# Minibinder variants against UPF0310 protein BN140_0941

The target is UPF0310 protein BN140_0941, or possibly one domain of it.

Target sequence: MTHWIASSNRDNQKILDAKHIWGVPKRNKNLMHRVKPGDTILVYVRQEKEGDTILPSAITGAYEVVSEPYEDHARLFTTPPHMGDEVFPFRMKVKSVAVFAEPLEFKPLIPDLAFITNKKMWSGHLRQAMREIPAEDYHLILQRAGEEA

Starting binder sequence: GNNVEYKVIKVPMAKENAKPLKKEVIQNGFVKAEVGPDPSGSPKRAVAVLAIKKEKIEEYKEFLEEQLLEDQEDKELRADIRKILKALNQ

The two are predicted to dock like this:
Amino acid sequence: MTHWIASSNRDNQKILDAKHIWGVPKRNKNLMHRVKPGDTILVYVRQEKEGDTILPSAITGAYEVVSEPYEDHARLFTTPPHMGDEVFPFRMKVKSVAVFAEPLEFKPLIPDLAFITNKKMWSGHLRQAMREIPAEDYHLILQRAGEEA
Amino acid sequence: GNNVEYKVIKVPMAKENAKPLKKEVIQNGFVKAEVGPDPSGSPKRAVAVLAIKKEKIEEYKEFLEEQLLEDQEDKELRADIRKILKALNQ
């Protein structure tokens, strides 16, 4: 079992919750061979601006992969403007492990996260669509979100 | 072998930012990077020498702009990132 953190935006996080499907860009085809049923995914959402409000970077929930990865080019996710005609075709079905009552702000976690080895340029660790994290970081995040003892 | 063209930039910056920058760019495959002493001799300053594959320049710029978009409160790091972007745009 592998613990993943996936980088998203709030629009696509809502689609994930509604459809129970996650998807990654075509450039990340290698994930088709690495992600397995039983793996977990923590969803990270980037800082966003909503009117005059800054929505800080956060972890919004935890999911379990419940299917083998599959390829599907039907439009489902919102494509960010800089990504052209991307449809996130490498997909997996998921079920919710935890939807956090409130998004867990990411920046305060940084000093305690083992996978963040570059504390000065921490956001680079979240550049890829999905990346592995150690089990200790997965459990720390769930504990900070009040989803584990 | 392959003929790979590079753009080489030298960017003075805070020493505390230079090693994290080198680590990040090497791990992401954008550039070859070395960190050397600042000509002033200041122990708080450094020079990053970045050799960026010409085919990777736009991807590296996007990466740097994404770093600035995150709510980073570190004004000196933001200024050093902007120096790199300026050098890349010349």

Every binding outcome here comes from a prediction of the interface, and the structures too are computed, not measured.

1. Glu24Ala, in helix 1 of the binder, is predicted to be beneficial relative to the starting design. Both side chains lie against the target's Met121, but alanine does so without bringing bulk and charge to a hydrophobic neighbour, which may explain the gain. Elsewhere, binder Gln27 and Gln67 gain hydrogen bonds to target Thr117 and the Lys120 backbone, respectively, and binder Glu66 forms a salt bridge with target Arg46. Binder Glu70 loses its contacts with target Tyr44 and Ser123. This variant becomes the reference, the design on which further mutations are made and judged.

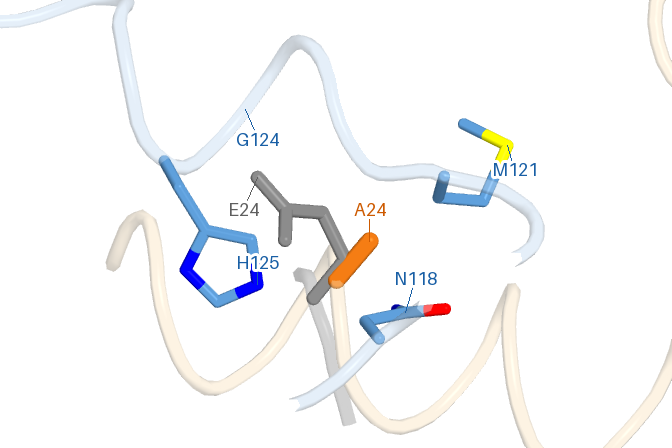
Binder mutation Glu24Ala, with the old side chain in gray, the new one in orange, and target Asn118, Met121, Gly124 and His125 in blue. Dashes in these pictures mark polar contacts in a single prediction; the description keeps to bonds found in a majority of the models.

2. Lys23Arg/Glu59Asp is predicted to be neutral. In helix 1, Lys23 rests on target Thr117 and hydrogen-bonds to its backbone, whereas arginine only grazes Asn118. In helix 2, the shorter Asp59 keeps the salt bridge to target Arg127 but not the one to target Arg27. Binder Gln27 and Asn28 lose hydrogen bonds, perhaps offset by a new pairing of binder Glu66 with Arg127. The reference is unchanged.

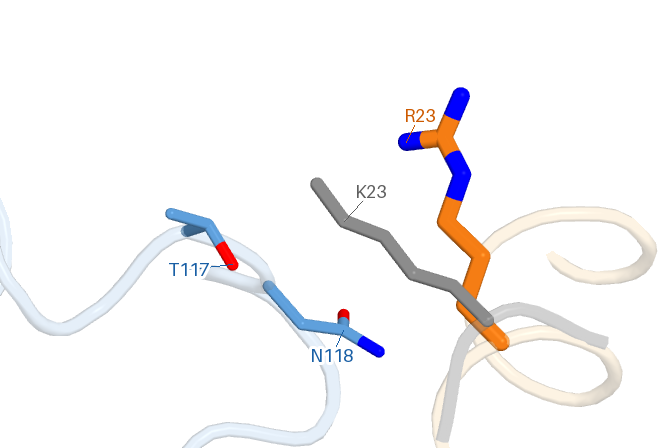
Lys23Arg beside target Thr117 and Asn118.

3. Ile81Phe, in helix 3, scores below the reference and is dropped. Either residue touches target Met121, but with the ring present, binder Phe63 and Gln67 no longer do. Gln67 also loses its hydrogen bond to the target's Lys120 backbone. The larger side chain probably crowds the other residues around the methionine, a cost that binder Glu70's restored contacts with target Tyr44 and Ser123 do not repay.

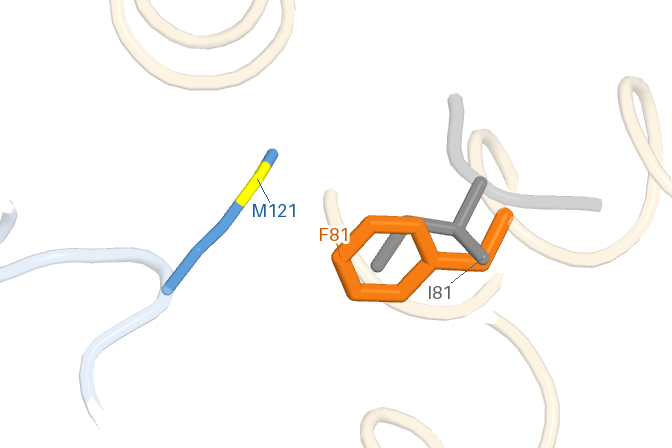
Ile81Phe with target Met121.

4. Asn17Pro/Ala24Lys gives a large predicted loss and is not kept. In the reference, these helix 1 residues supply a hydrogen bond to target Lys120 and packing against Met121, respectively. The variant cannot be placed reliably on the target, so its contacts are unknown. Proline may distort the helix, and lysine puts a long, charged chain beside the methionine, but their effects cannot be separated.

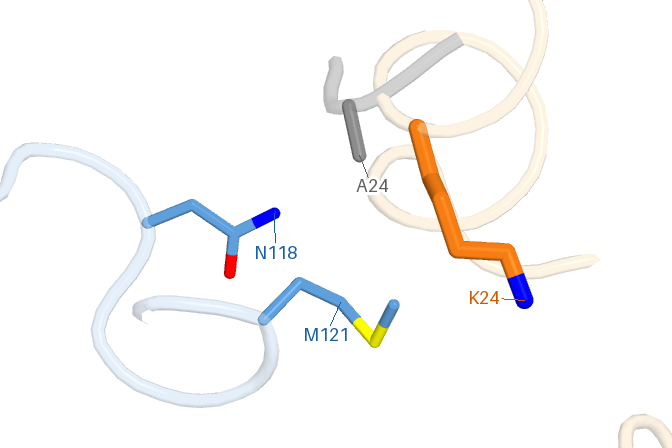
Ala24Lys near target Asn118 and Met121.

5. Glu59Trp/Glu70Trp, both in helix 2, is predicted to be strongly deleterious. Glu59 forms salt bridges with target Arg27 and Arg127, while Glu70 lies against target Trp122 and hydrogen-bonds with Gln47, Ser57 and Lys107. With the tryptophans, no trustworthy binding arrangement emerges. Lost charge or added bulk at either site could be responsible, and the reference stands.

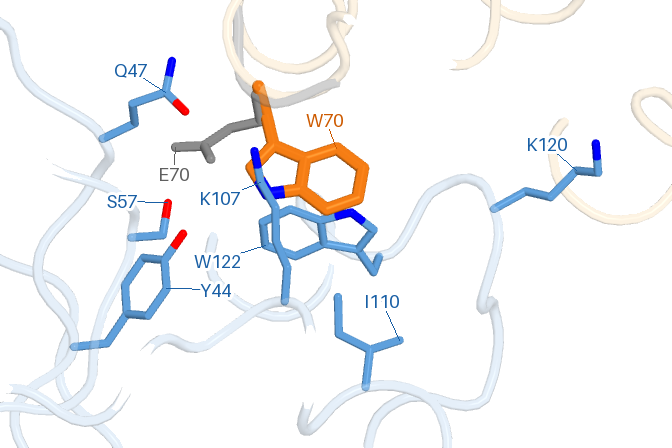
Glu70Trp laid onto the earlier design's pose, with target Tyr44, Gln47, Ser57, Lys107 and Trp122 among the residues drawn.

6. Gln67Met, in helix 2, brings a predicted loss and is set aside. Glutamine touches target Met121 while its amide hydrogen-bonds to Ser123 and the Lys120 backbone. Methionine keeps the packing but cannot replace those bonds, and binder Phe63 loses contact with Met121 as well. The position appears to need a polar tip, even next to a hydrophobic target residue.

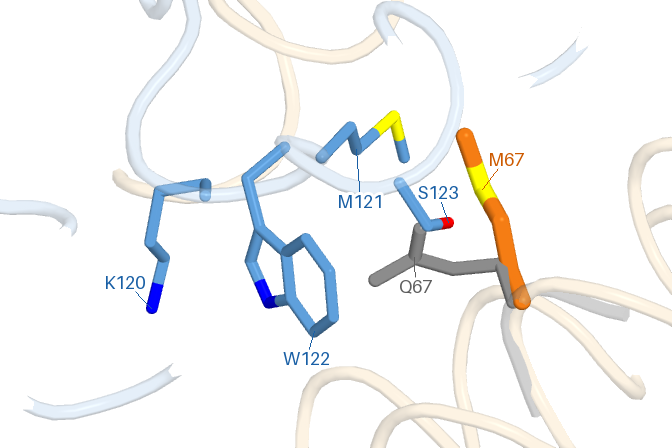
Gln67Met alongside target Lys120, Met121, Trp122 and Ser123.

7. Lys23Glu scores about level with the reference, which is retained. Glutamate gives up the lysine's packing and hydrogen bond at target Thr117 and only brushes Asn118. Binder Gln27 also loses its bond to Thr117. Since even a charge reversal is tolerated, the contacts with this loop threonine seem to contribute little.

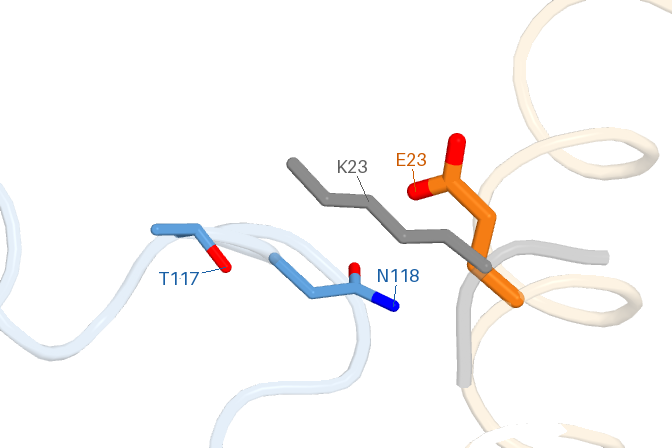
Lys23Glu next to target Thr117 and Asn118.

8. Asp74Asn, in the loop between helices 2 and 3, is predicted to be deleterious. Aspartate forms a salt bridge with target Lys120, which asparagine hardly contacts. The two side chains are nearly the same size, so the missing negative charge is the likeliest cause. There are also shifts elsewhere: binder Glu16 gains a backbone hydrogen bond to Lys120, and binder Asn28 trades its bond to target Arg127 for packing against Gly124. Asp74 stays.

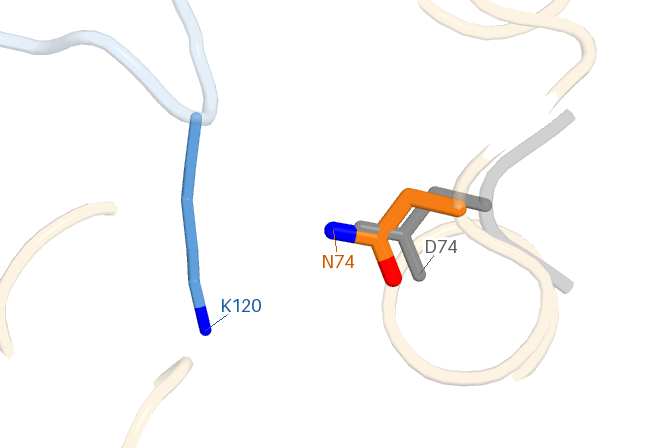
Asp74Asn with target Lys120.

9. Ala24Met scores below the reference. Alanine touches only target Met121, while methionine also reaches Asn118, Gly124 and His125. Meanwhile, binder Lys23 and Gln27 lose their hydrogen bonds to target Thr117. Those bonds look dispensable in variant 7, so the more plausible problem is a long side chain wedged where helix 1 approaches the target closely. More contact need not mean a better fit, and alanine is kept.

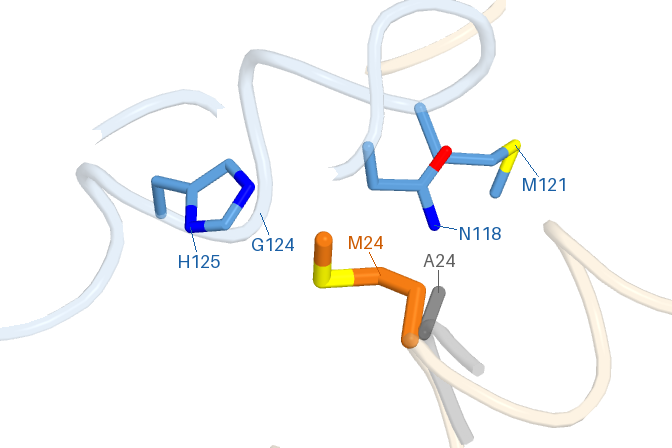
Ala24Met among target Asn118, Met121, Gly124 and His125.

10. Asn28Gly, in helix 1, makes no appreciable difference to predicted binding. The asparagine's hydrogen bond to target Arg127 disappears, and glycine makes no lasting contact of its own. Binder Phe30 also leaves Arg127, while binder Glu66 gains a salt bridge to it. The arginine seems able to exchange partners at little cost. The mutation is not carried forward.

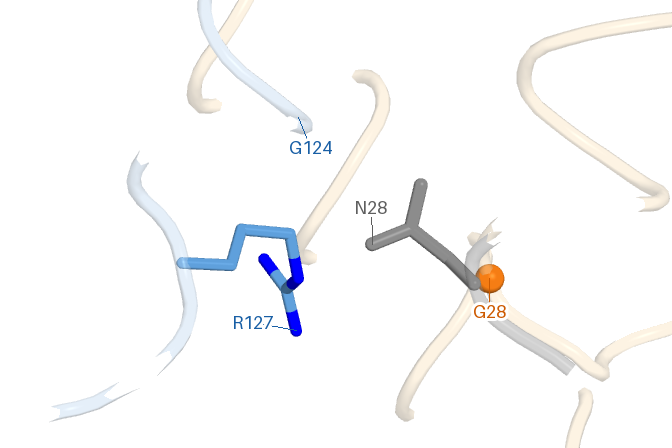
Asn28Gly near target Gly124 and Arg127.

11. Lys23Thr/Glu70Tyr is predicted to be neutral, leaving the reference in place. Thr23 loses the hold on target Thr117, like the earlier replacements there. Tyr70 gives up hydrogen bonds to target Gln47 and Ser57, but lies against Gln47, Trp122 and Ser123 and keeps its backbone bond to Lys107. Ring packing may make up for the polar contacts, which suggests that an aromatic residue at position 70 is not harmful in itself.

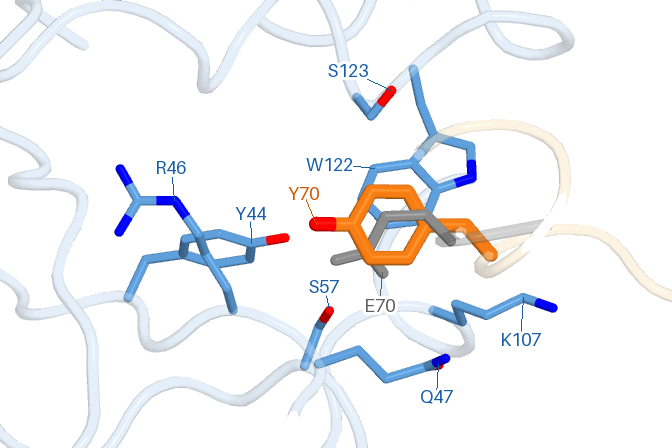
Glu70Tyr with target Tyr44, Arg46, Gln47, Ser57, Lys107, Trp122 and Ser123.

12. Glu16Lys, in helix 1, yields neither a predicted gain nor a loss and is not adopted. The salt bridge to target Lys120 gives way to a marginal contact. Set beside variant 8, this suggests that acids pairing with the same lysine can differ in value: binder Asp74 matters, whereas the charge on Glu16 is expendable.

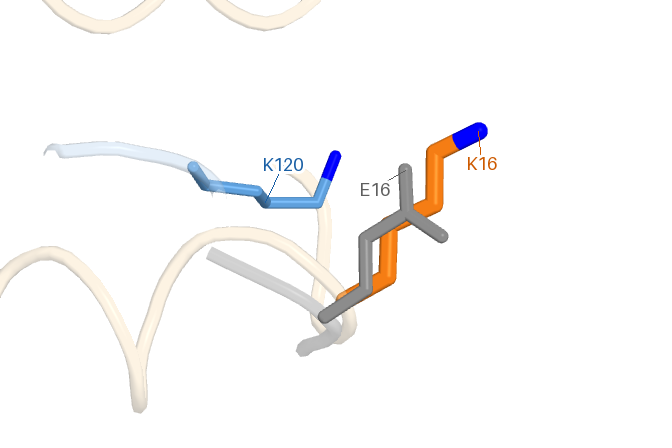
Glu16Lys beside target Lys120.

13. Leu21Val, in helix 1, scores above the reference and replaces it. Valine is smaller but still hydrophobic, and it contacts target Met121 as leucine does. Binder Glu70 gains packing against target Gln47, and binder Glu16 loses its salt bridge to target Lys120. Less bulk may ease the fit around the methionine, although the contacts do not clearly explain the gain.

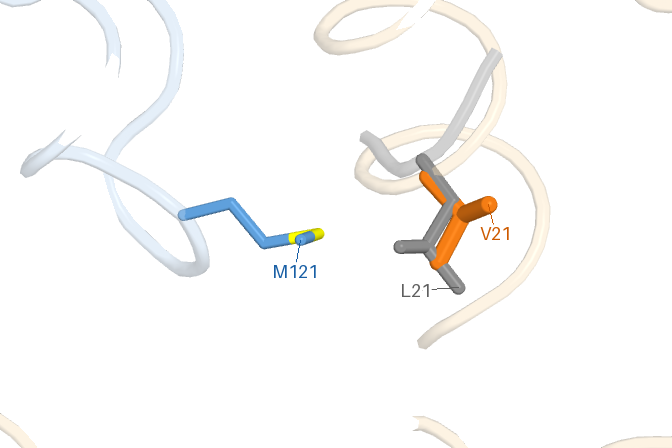
Leu21Val with target Met121.

14. Glu16Tyr is predicted to be strongly deleterious and is discarded. In the current reference, Glu16 scarcely reaches target Lys120, yet the tyrosine variant has no dependable placement on the target. Loss of the acid is an unlikely cause, given that lysine is tolerated in variant 12. The bulky ring may be the difficulty, but the contacts leave this unexplained.

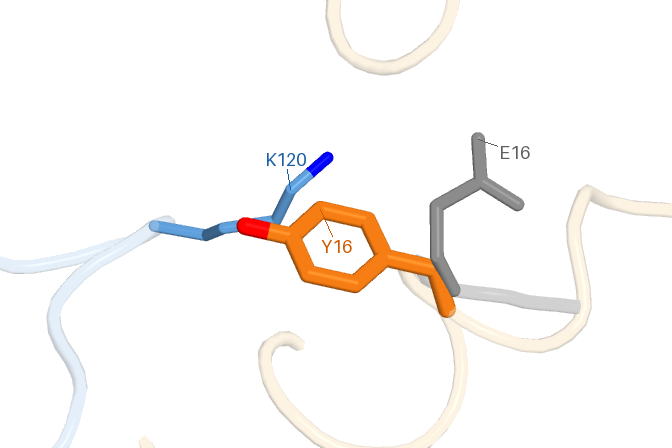
Glu16Tyr laid onto the earlier design's pose, near target Lys120.

15. Ala24Leu/Leu69Gln scores far below the reference, and neither mutation is kept. Leu24 still touches target Met121, and Gln69 in helix 2 preserves that position's backbone hydrogen bond to target Gln47. Binder Glu16 re-engages target Lys120, while binder Glu70 loses its packing against Gln47. These modest changes do not account for so large a loss. Crowding at position 24 would fit the other variants there, but a contribution from Leu69Gln cannot be excluded.

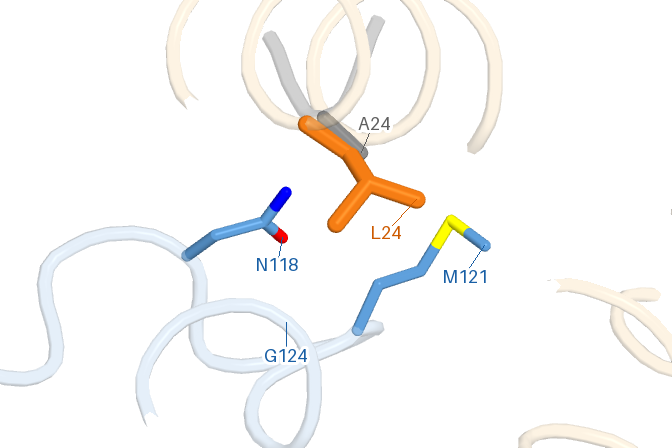
Ala24Leu alongside target Asn118, Met121 and Gly124.

16. Lys23Glu/Glu59Asp comes out neutral in the prediction. Glu23 again forfeits the hydrogen bond to the backbone of target Thr117, and Asp59 maintains the salt bridge with target Arg127. As in variants 2 and 7, position 23 appears permissive, and a shorter acid seems adequate at position 59. The reference does not change.

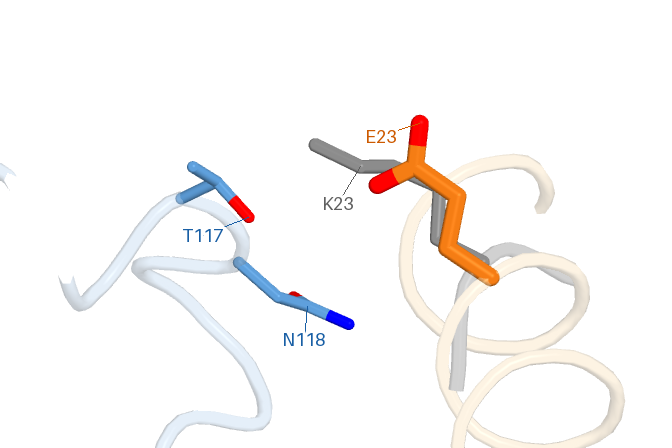
Lys23Glu with target Thr117 and Asn118.

17. Glu70Ser scores on a par with the reference and is not taken up. Serine stays against target Trp122 but loses the glutamate's hydrogen bonds to Gln47, Ser57 and Lys107. The neighbouring binder residue Asp71 forms a salt bridge with Lys107, which may compensate. Despite its extensive contacts, Glu70 appears replaceable.

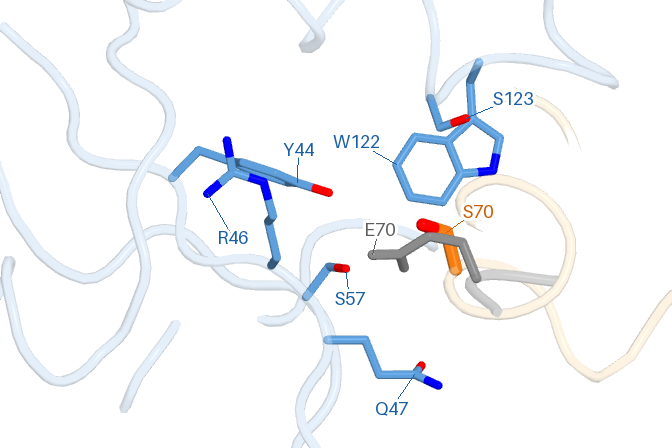
Glu70Ser among target Tyr44, Arg46, Gln47, Ser57, Trp122 and Ser123.

18. Val31Gly/Glu66Asp gives a large predicted gain and becomes the reference. Loop position 31 has no persistent target contact before or after. In helix 2, Glu66 only skims target Arg46, whereas Asp66 forms a salt bridge with target Arg127, which binder Glu59 releases. Binder Gln67 adds a hydrogen bond to the target's Ser123 backbone. Binder Glu70 bonds to target Tyr44 and shifts its packing from Gln47 to Arg46, and binder Val21 leaves target Met121. The shorter acid may seat helix 2 better, and glycine may relax the loop, but neither mutation is tested alone.

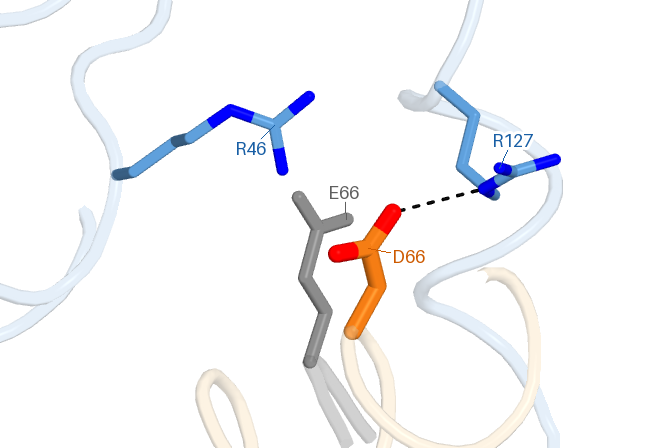
Glu66Asp with target Arg46 and Arg127.

19. Lys23Gln/Ile81Tyr produces a large predicted loss, so the reference holds. Gln23 loses target Thr117 and makes only glancing contact with Asn118, while Tyr81 remains against target Met121. Binder Gln67 loses its bonds to the backbone of target Lys120 and Ser123, and target Arg127 passes from binder Asp66 back to Glu59 and Phe30. Because position 23 tolerates other changes and Phe81 also disturbs Gln67, the ring at position 81 is the likelier cause, though it is not isolated here.

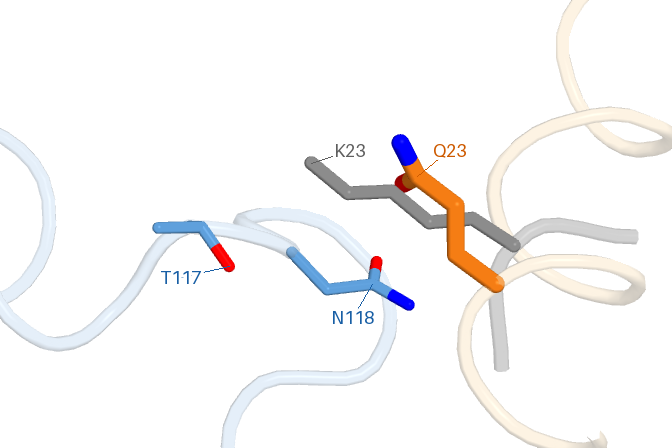
Lys23Gln near target Thr117 and Asn118.

The best design overall is variant 18, which carries Leu21Val/Glu24Ala/Val31Gly/Glu66Asp. It scores far above the starting design, and its interface is predicted with confidence.

Final binder sequence: GNNVEYKVIKVPMAKENAKPVKKAVIQNGFGKAEVGPDPSGSPKRAVAVLAIKKEKIEEYKEFLEDQLLEDQEDKELRADIRKILKALNQ

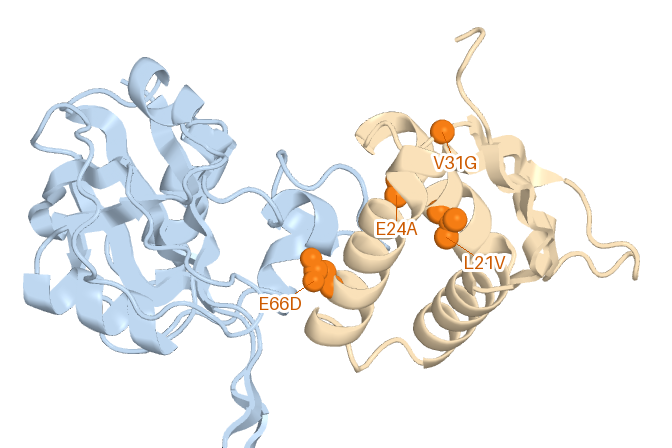
The whole final complex, with the target in pale blue, the binder in pale orange and the side chains that differ from the start as orange spheres.

The predictions favor a binder that surrounds target Met121 without crowding it. Binder Ala24, Phe63, Gln67, Leu77 and Ile81 form this site. Position 24 does best with a small side chain, position 81 with isoleucine instead of an aromatic ring, and nearby position 21 with valine instead of leucine.

Around that site, the predictions favor particular polar groups: an amide at binder position 67 to hydrogen-bond with target Lys120 and Ser123, and an acid at position 74 to pair with Lys120. Binder Asn17 and Pro20 also contact that lysine, though their individual value is untested. In the best design, target Arg127 pairs with binder Asp66, introduced together with Gly31. Binder Glu70, Asp71 and Glu73 cover the target patch formed by Tyr44, Arg46, Lys107 and Trp122. On earlier references, position 70 accepts serine or tyrosine, both of which keep the Trp122 contact, and positions 23 and 28 also allow substitution.

The changes to avoid, according to the predictions, are added bulk at binder positions 24 and 81, loss of the Gln67 amide or the Asp74 charge, tyrosine at position 16, and paired tryptophans at positions 59 and 70.